Target, a metazoan riboflavin kinase: MISVLPLLVSGKVVKGFGRGGKDLGCPTANLDDEVLENLPKSLICGVYYGLARVGNGEVYKTALSIGLNPHYGNERKTLEVHLIDFHVADFYGSEIRVLIVGFIREMTAFISLDHLKAAIANDIAVSKEELPAELVDKFKIEYFSE

Starting antibody Fv: VH: QVQLQESGPGLVKPSETLSLTCTVSGGSISISSYFWGWIRQPPGKGLEWIGSIYYSVITLYNPSLKSRVTISVDTSKNQFSLKMNSMTAADTAVYYCARARLPGPLSPYWVLDLTFAYWGQGTLVTVSS VL: QSALTQPPSVSGAPGQRVAISCTGSSANIGAGYDVHWYQQLPRTAPKLLIYGNDKRASGVPDRFSGSQSGTSASLVITGLQPEDEADYFCQSNDDDTAAYVFGTGTKVTVL

Predicted structure:
Amino acid sequence: MISVLPLLVSGKVVKGFGRGGKDLGCPTANLDDEVLENLPKSLICGVYYGLARVGNGEVYKTALSIGLNPHYGNERKTLEVHLIDFHVADFYGSEIRVLIVGFIREMTAFISLDHLKAAIANDIAVSKEELPAELVDKFKIEYFSE
Amino acid sequence: QVQLQESGPGLVKPSETLSLTCTVSGGSISISSYFWGWIRQPPGKGLEWIGSIYYSVITLYNPSLKSRVTISVDTSKNQFSLKMNSMTAADTAVYYCARARLPGPLSPYWVLDLTFAYWGQGTLVTVSS
Amino acid sequence: QSALTQPPSVSGAPGQRVAISCTGSSANIGAGYDVHWYQQLPRTAPKLLIYGNDKRASGVPDRFSGSQSGTSASLVITGLQPEDEADYFCQSNDDDTAAYVFGTGTKVTVL
Repeated sequence: MISVLPLLVSGKVVKGFGRGGKDLGCPTANLDDEVLENLPKSLICGVYYGLARVGNGEVYKTALSIGLNPHYGNERKTLEVHLIDFHVADFYGSEIRVLIVGFIREMTAFISLDHLKAAIANDIAVSKEELPAELVDKFKIEYFSE
Repeated sequence: QVQLQESGPGLVKPSETLSLTCTVSGGSISISSYFWGWIRQPPGKGLEWIGSIYYSVITLYNPSLKSRVTISVDTSKNQFSLKMNSMTAADTAVYYCARARLPGPLSPYWVLDLTFAYWGQGTLVTVSS
Repeated sequence: QSALTQPPSVSGAPGQRVAISCTGSSANIGAGYDVHWYQQLPRTAPKLLIYGNDKRASGVPDRFSGSQSGTSASLVITGLQPEDEADYFCQSNDDDTAAYVFGTGTKVTVL
């Protein structure tokens, strides 16, 4: 259980490292370093479900990951947001607001693309199941009002 | 200059558990830039990846061996270890420990591509009555 | 049974060119995974030779080159030297086994 959730973070969409969500059927946003430096330490690496809004657009369900960026002597977290059913390409430089709602699973890595795709499909299914419309509407009012 | 050295028994009886240790010198096993792996080679044959570990966070296993393999790290001794249960004659091989550089950030949304640039000298393990 | 197949042996005279194939499938090389190559001298541990299909590891002479096309990869040694006599293994990721896999290995003999 992660007591800091739900957690609201905002930042800019930057280019990530490696293969992104387009190969996986979900566009992926990576948040800038300023957001990452301020994340609570209790927010463990893994996969989470939540909500996100790019700019002033619609609120989408997400599956998002908190990972590790190896750095000399110190590890830095990464935050990678996969927007579910989002079909707009190339949103780099936009502002993004992310509500991290709950935990799905701990960090792992994959050797097989087929296994990765299956895991992502399951993460998306969990996000949809844990975020019914009633709860989404409540969070829109509470966290995504102008 | 990192160096890796395998240690453990050279002879194991059938059905027993193999325990091997890799001692790392000239570098720290706690450095976040590396995976540490075990790879074996039956005499006169090819190489088989057993598994790899990212210090105490992520452990990956060859699915063909996963049910009987455990890899662990002891940072206080700068070592990582392999346990393999239920050994058979087919497990007779030279066992290597190795270090792989992380190709970039670890993400649960990416496929991990490892190259093993530093290897120990290997230790022969014979499974025989 | 290995997912990556190599010829068991190739040979050449000093100064000649030899090529070693690594034949995979749509589950590995054909899925877009990189191919890496290792050299194993007699009674020694493997040594990384080529990574990322075509990049030489530190200290590897430029007579060694790698390439990848379709579901296969190739290691080429030009200007073959007596010290190149060794076993050579390719490596890639494989979707079917969900593992890192090594090729069946090729012994290079210098005549």

The site combined a strand surface (Val47, Ala63 to Leu68, Glu80, His82), a helix carrying Leu116, Ile120 and Asp123, and loops around Arg19, Asn74 and Ile111. Binder residues are marked HC (heavy chain) or LC (light chain) and numbered sequentially along each chain; unmarked residues belong to the target. Every structure and binding outcome here was predicted by a model, not measured. Each step was compared with the reference, the best design up to that point.

The first step combined HC Tyr109Thr in CDR-H3 with LC Ala99His in CDR-L3. The tyrosine had rested against Ala63, Leu64, Ser65, Glu80, His82 and Ile120, while the alanine grazed Ile111. The variant scored far below the starting design and could not be placed reliably on the target. Threonine probably left the ring's space unfilled, though the histidine may also have hurt.

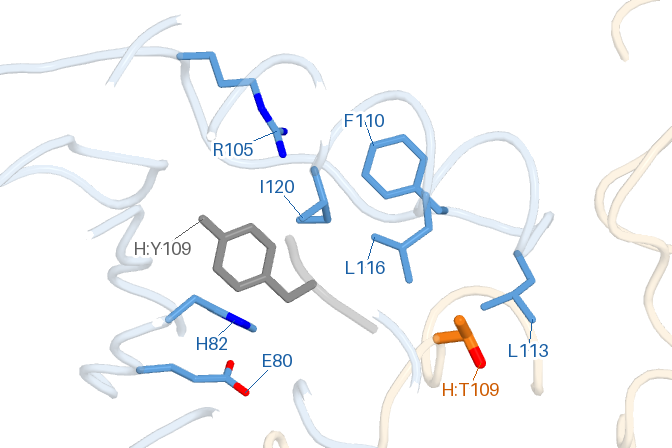
HC Tyr109Thr overlaid on the reference pose near Glu80, His82 and Ile120, with the old side chain gray, the new one orange and target residues blue. Only one of the repeated predictions is pictured each time, with dashes for its possible hydrogen bonds; the description keeps to bonds found in a majority of the models.

LC Tyr100Ala removed a CDR-L3 ring that lay against Ile111. This single edit scored far below the reference. No dependable pose emerged, suggesting that the ring was needed to cover Ile111 or to support the neighboring binder loops.

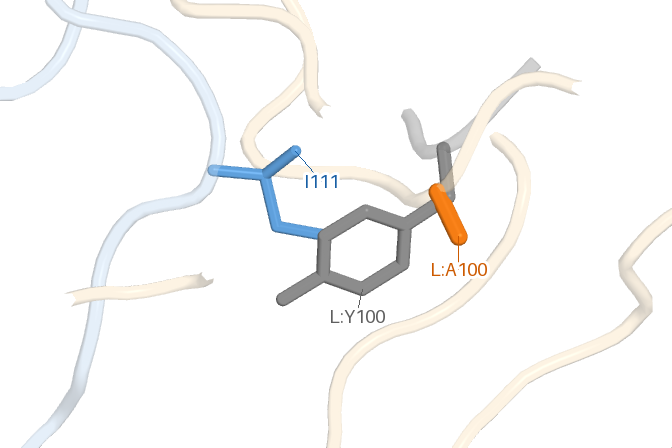
LC Tyr100Ala overlaid on the reference pose beside Ile111.

Next came HC Pro108Arg with LC Ala99Gly. The CDR-H3 proline had touched Val47, Ser65 and Met107; the alanine only brushed Ile111. The pair scored far below the reference, and its position on the target was uncertain. A long, charged side chain plausibly suited this mostly nonpolar patch poorly, although glycine could also have loosened CDR-L3.

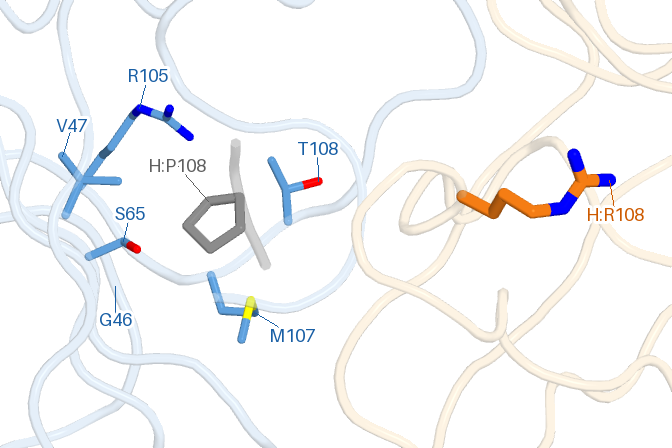
HC Pro108Arg overlaid on the reference pose near Val47, Ser65 and Met107.

HC Tyr54Leu was paired with HC Asp113Glu. The CDR-H2 tyrosine had touched Leu68 and hydrogen-bonded to Glu75, whereas the CDR-H3 aspartate had no lasting partner. The result scored above the reference, and both edits were kept. The leucine made no stable contact, but HC Glu113 formed a salt bridge with Lys22. Glutamate's extra reach was the likelier benefit, though neither edit was tested alone.

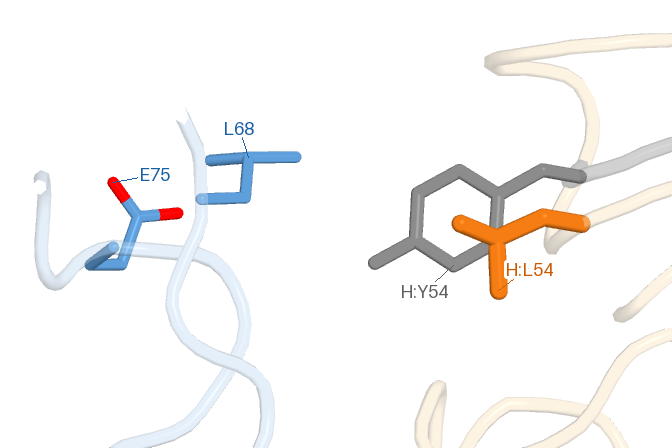
HC Tyr54Leu with Leu68 and Glu75.

HC Tyr109Trp enlarged a ring that now touched Thr28, Glu80 and Ile120 and hydrogen-bonded to the Ala63 backbone. It scored above the reference and was carried forward. Tryptophan kept those three packing partners, added Val47, Ala63, Leu64, Ser65 and His82, and hydrogen-bonded to Asp123. The indole apparently filled the pocket more completely while offering its NH to the carboxylate.

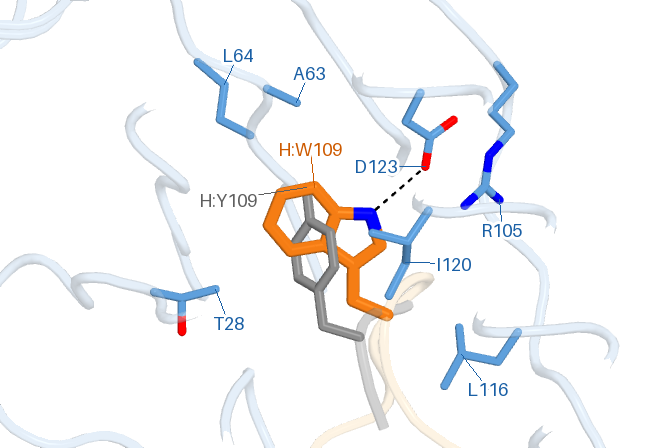
HC Tyr109Trp among Thr28, Ala63, Ile120 and Asp123.

HC Pro108Phe, HC Trp109Arg and HC Val111Ile came together. Proline had contacted Gly46, Val47, Ser65, Arg105 and Met107, tryptophan its pocket, and valine Ile111, Leu113 and Leu116. This step scored below the reference. Phenylalanine took over much of the pocket, arginine lay toward Leu24 and Thr28, and HC Trp110 lost Phe17, Gly18 and Glu80. The loop tip seemed to have rearranged unfavorably.

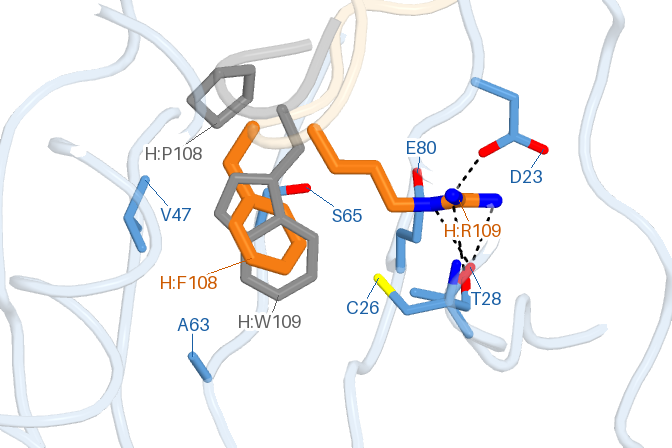
HC Trp109Arg and HC Pro108Phe with Thr28, Val47, Ser65 and Glu80.

HC Pro108Phe was then made alone, replacing the same proline contacts. It too scored below the reference. The ring touched Val47 and Ser65, but Gly46, Met107 and the backbone hydrogen bond to Arg105 were lost, as was the bond from HC Trp110 to Glu80. The position probably lacked room for an aromatic ring.

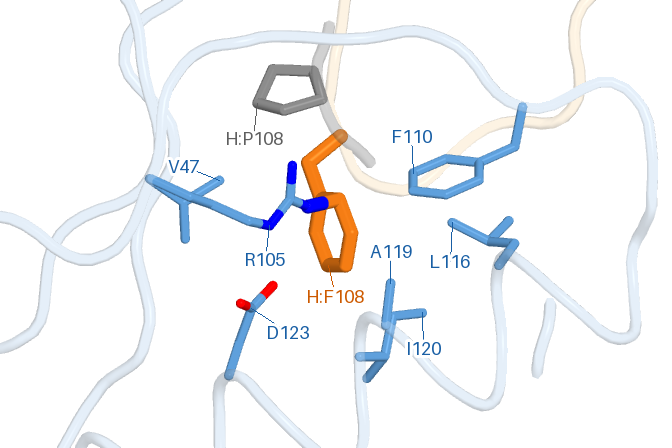
HC Pro108Phe near Val47, Arg105 and Phe110.

Another step joined HC Ile58Leu, HC Pro108Ile and HC Trp110Tyr. The old isoleucine had lain along Met107 to Ala109, the proline on its Val47 patch, and the tryptophan on Phe17 and Gly18 with a bond to Glu80. The variant scored about level with the reference and was not kept. HC Leu58 retained Met107 and Thr108, HC Ile108 retained Val47, Ser65 and Met107, and HC Tyr110 met Arg19. An aliphatic replacement for the proline thus seemed tolerable.

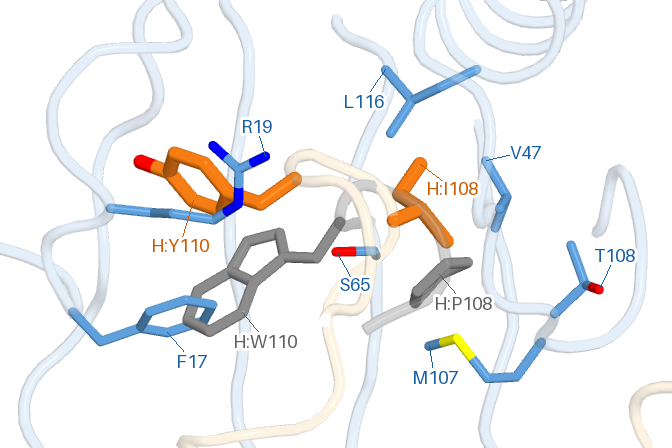
HC Pro108Ile and HC Trp110Tyr with Phe17, Arg19, Val47 and Met107.

HC Ser33Lys and HC Val111Ile changed a CDR-H1 serine that grazed Pro70 and the valine on Ile111, Leu113 and Leu116. They scored much the same as the reference, which stayed. Lysine still only brushed Pro70, while isoleucine traded Ile111 for Phe110 and Ser112, apparently an even exchange.

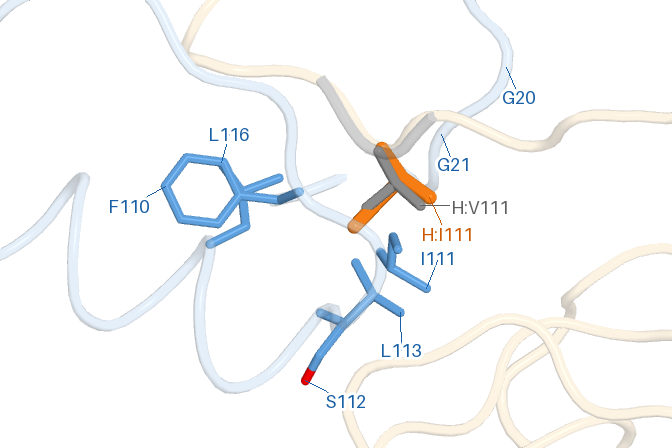
HC Val111Ile with Phe110, Ser112, Leu113 and Leu116.

On its own, HC Val111Ile altered that same nonpolar contact and again scored on a par with the reference. The same trade of partners appeared, so the extra methyl group seemed to fit without helping. Valine remained.

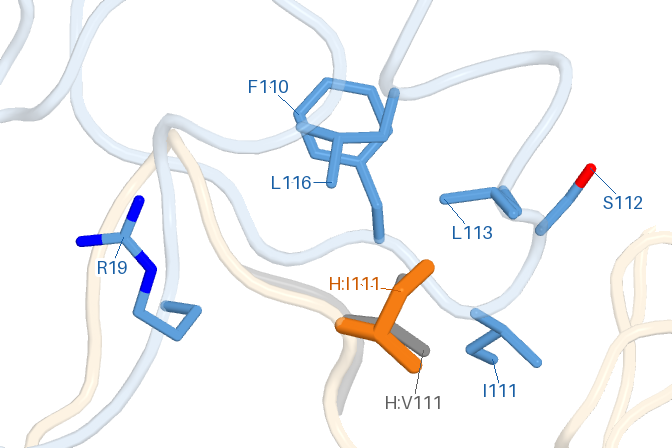
HC Val111Ile near Arg19, Ile111 and Leu116.

HC Ser32Asp and LC Tyr100Glu replaced a serine bonded to Glu75 and the ring on Ile111. Together they scored far below the reference. Aspartate held no contact, perhaps repelled by Glu75. Glutamate still reached Ile111 but, like alanine earlier, was probably a poor substitute for an aromatic face.

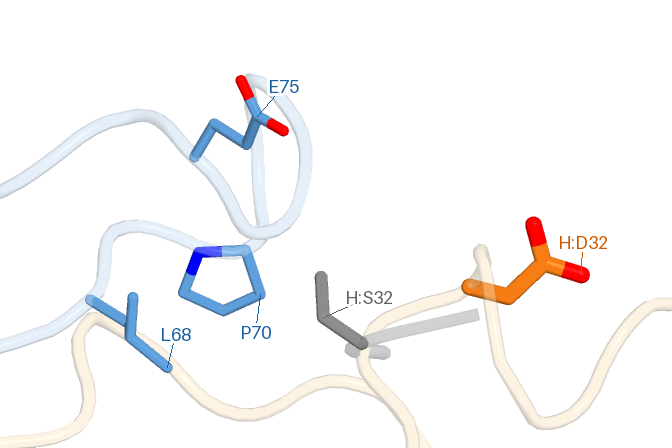
HC Ser32Asp with Leu68, Pro70 and Glu75.

HC Ser33Lys, HC Leu54Tyr and HC Tyr55Leu followed. The serine had skimmed Pro70, the leucine had skimmed Leu68, and the tyrosine had no steady partner. The trio scored above the reference and replaced it. Restored HC Tyr54 lay against Leu68, HC Leu55 grazed Asn74, and HC Lys33 made no lasting contact. Elsewhere, the HC Trp109 backbone gained a bond to Arg19. These small shifts did not single out a cause.

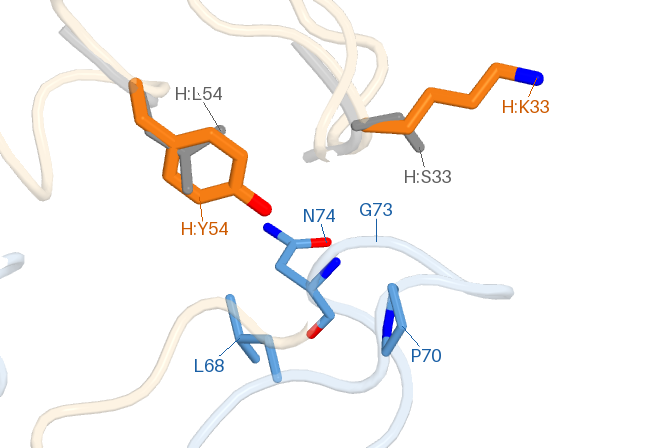
HC Leu54Tyr and HC Ser33Lys with Leu68, Pro70 and Asn74.

HC Leu106Val was combined with HC Trp110His. Leucine had touched Leu68 and Met107; tryptophan had covered Phe17 to Arg19 and bonded to Glu80. The pair scored about even with the reference and was dropped. Both smaller residues lost some packing, but the backbone bond to Leu68 and the bond to Glu80 survived, which may have mattered more.

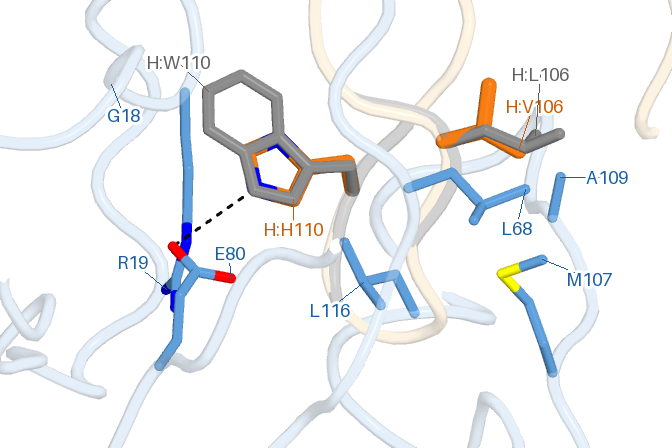
HC Trp110His and HC Leu106Val with Arg19, Leu68, Glu80 and Met107.

HC Ser32Tyr and HC Trp109His exchanged a serine now bonded to Asn74 and the indole lying between Ala63 and Ile120. This variant scored far below the reference. Tyrosine contacted Gly73 to Glu75, but histidine kept only Ser65, His82 and Ile120, and the Asp123 bond and Lys22 salt bridge disappeared. An underfilled pocket was the likely cause, though the tyrosine could have contributed.

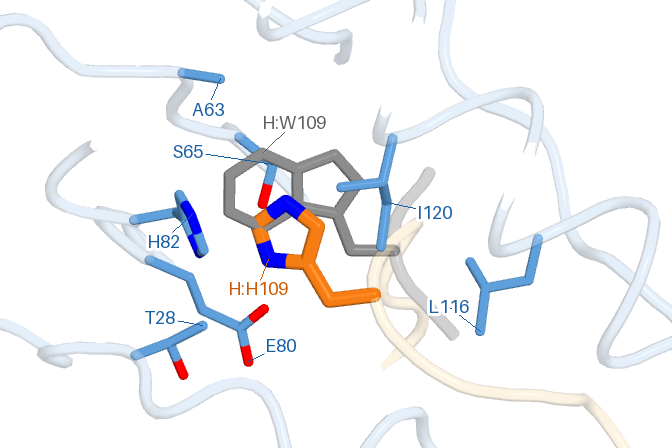
HC Trp109His among Ser65, His82 and Ile120.

HC Trp110His returned alongside HC Pro103Leu. The proline had no stable target contact, and the tryptophan still touched Phe17 to Arg19 and Glu80. Scoring above the reference, this pair was adopted. HC His110 hydrogen-bonded to both Arg19 and Glu80, and HC Ser107 bonded to Ser65, while HC Leu103 found no steady partner. Since histidine had brought no gain in its earlier pairing, the leucine may have helped indirectly by reshaping the loop.

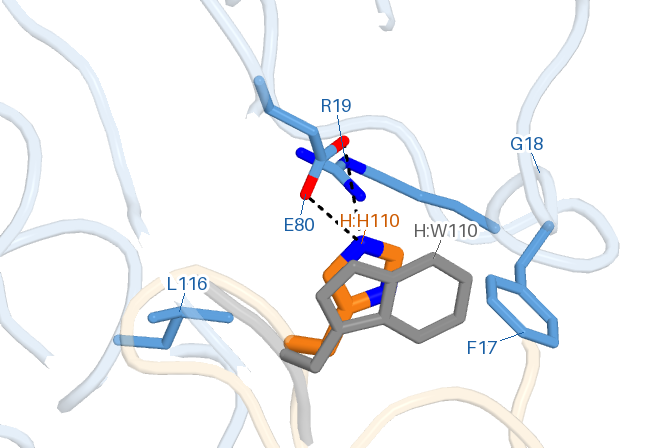
HC Trp110His with Phe17, Arg19 and Glu80.

HC Arg101Lys, HC Leu106Val and HC Trp109Met replaced an arginine grazing His71, the leucine on Leu68 and Met107, and the pocket tryptophan. The step scored below the reference. Lysine had no lasting contact, valine kept Met107 and the backbone bond to Leu68, and methionine reached only Ala63 to Ser65. Losing the indole's breadth and its Asp123 bond probably explained much of the drop.

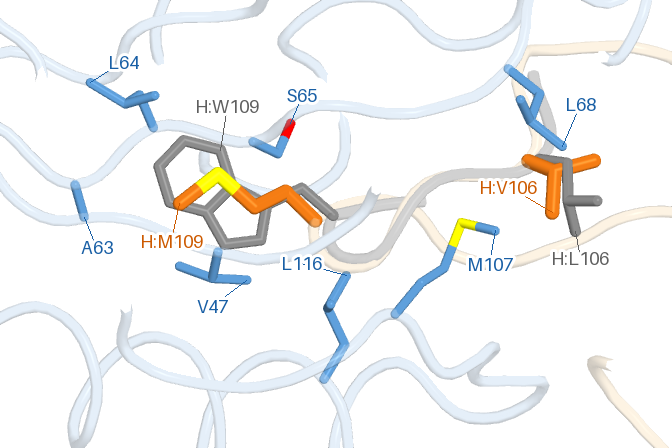
HC Trp109Met and HC Leu106Val with Ala63, Ser65, Leu68 and Met107.

The best design carried HC Ser33Lys, HC Tyr55Leu, HC Pro103Leu, HC Tyr109Trp, HC Trp110His and HC Asp113Glu. It scored far above the start, with a confidently predicted interface.

Best design: VH: QVQLQESGPGLVKPSETLSLTCTVSGGSISISKYFWGWIRQPPGKGLEWIGSIYLSVITLYNPSLKSRVTISVDTSKNQFSLKMNSMTAADTAVYYCARARLLGPLSPWHVLELTFAYWGQGTLVTVSS VL: QSALTQPPSVSGAPGQRVAISCTGSSANIGAGYDVHWYQQLPRTAPKLLIYGNDKRASGVPDRFSGSQSGTSASLVITGLQPEDEADYFCQSNDDDTAAYVFGTGTKVTVL

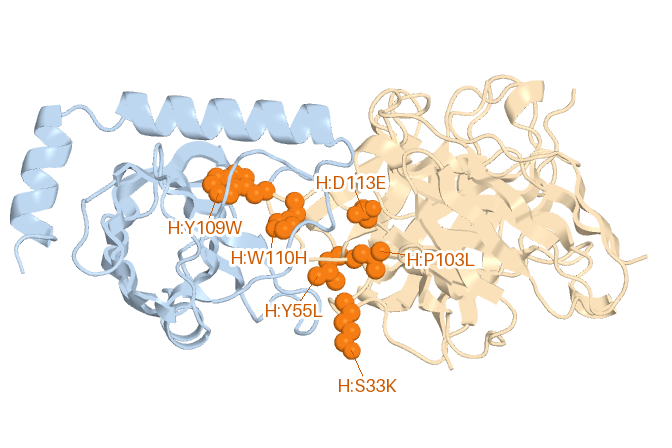
The final complex, with the target pale blue, the binder pale orange and side chains changed from the start as orange spheres.

Overall, the predictions favored an interface carried by CDR-H3. The clearest preference was tryptophan at HC 109, filling the pocket between strands and helix and bonding to Asp123. Around it they favored proline or a modest aliphatic residue at HC 108, valine or isoleucine at HC 111, and a ring able to bond to Glu80 at HC 110. The best design also held backbone bonds from HC 106 to Leu68 and from HC 112 to Phe110, a glutamate at HC 113 reaching Lys22, and tyrosine at LC 100 against Ile111. The predictions disfavored phenylalanine at HC 108 and loss of the LC 100 ring. On the weaker evidence of combined edits, they also argued against arginine at HC 108, smaller or charged residues at HC 109, and an acid at HC 32 near Glu75.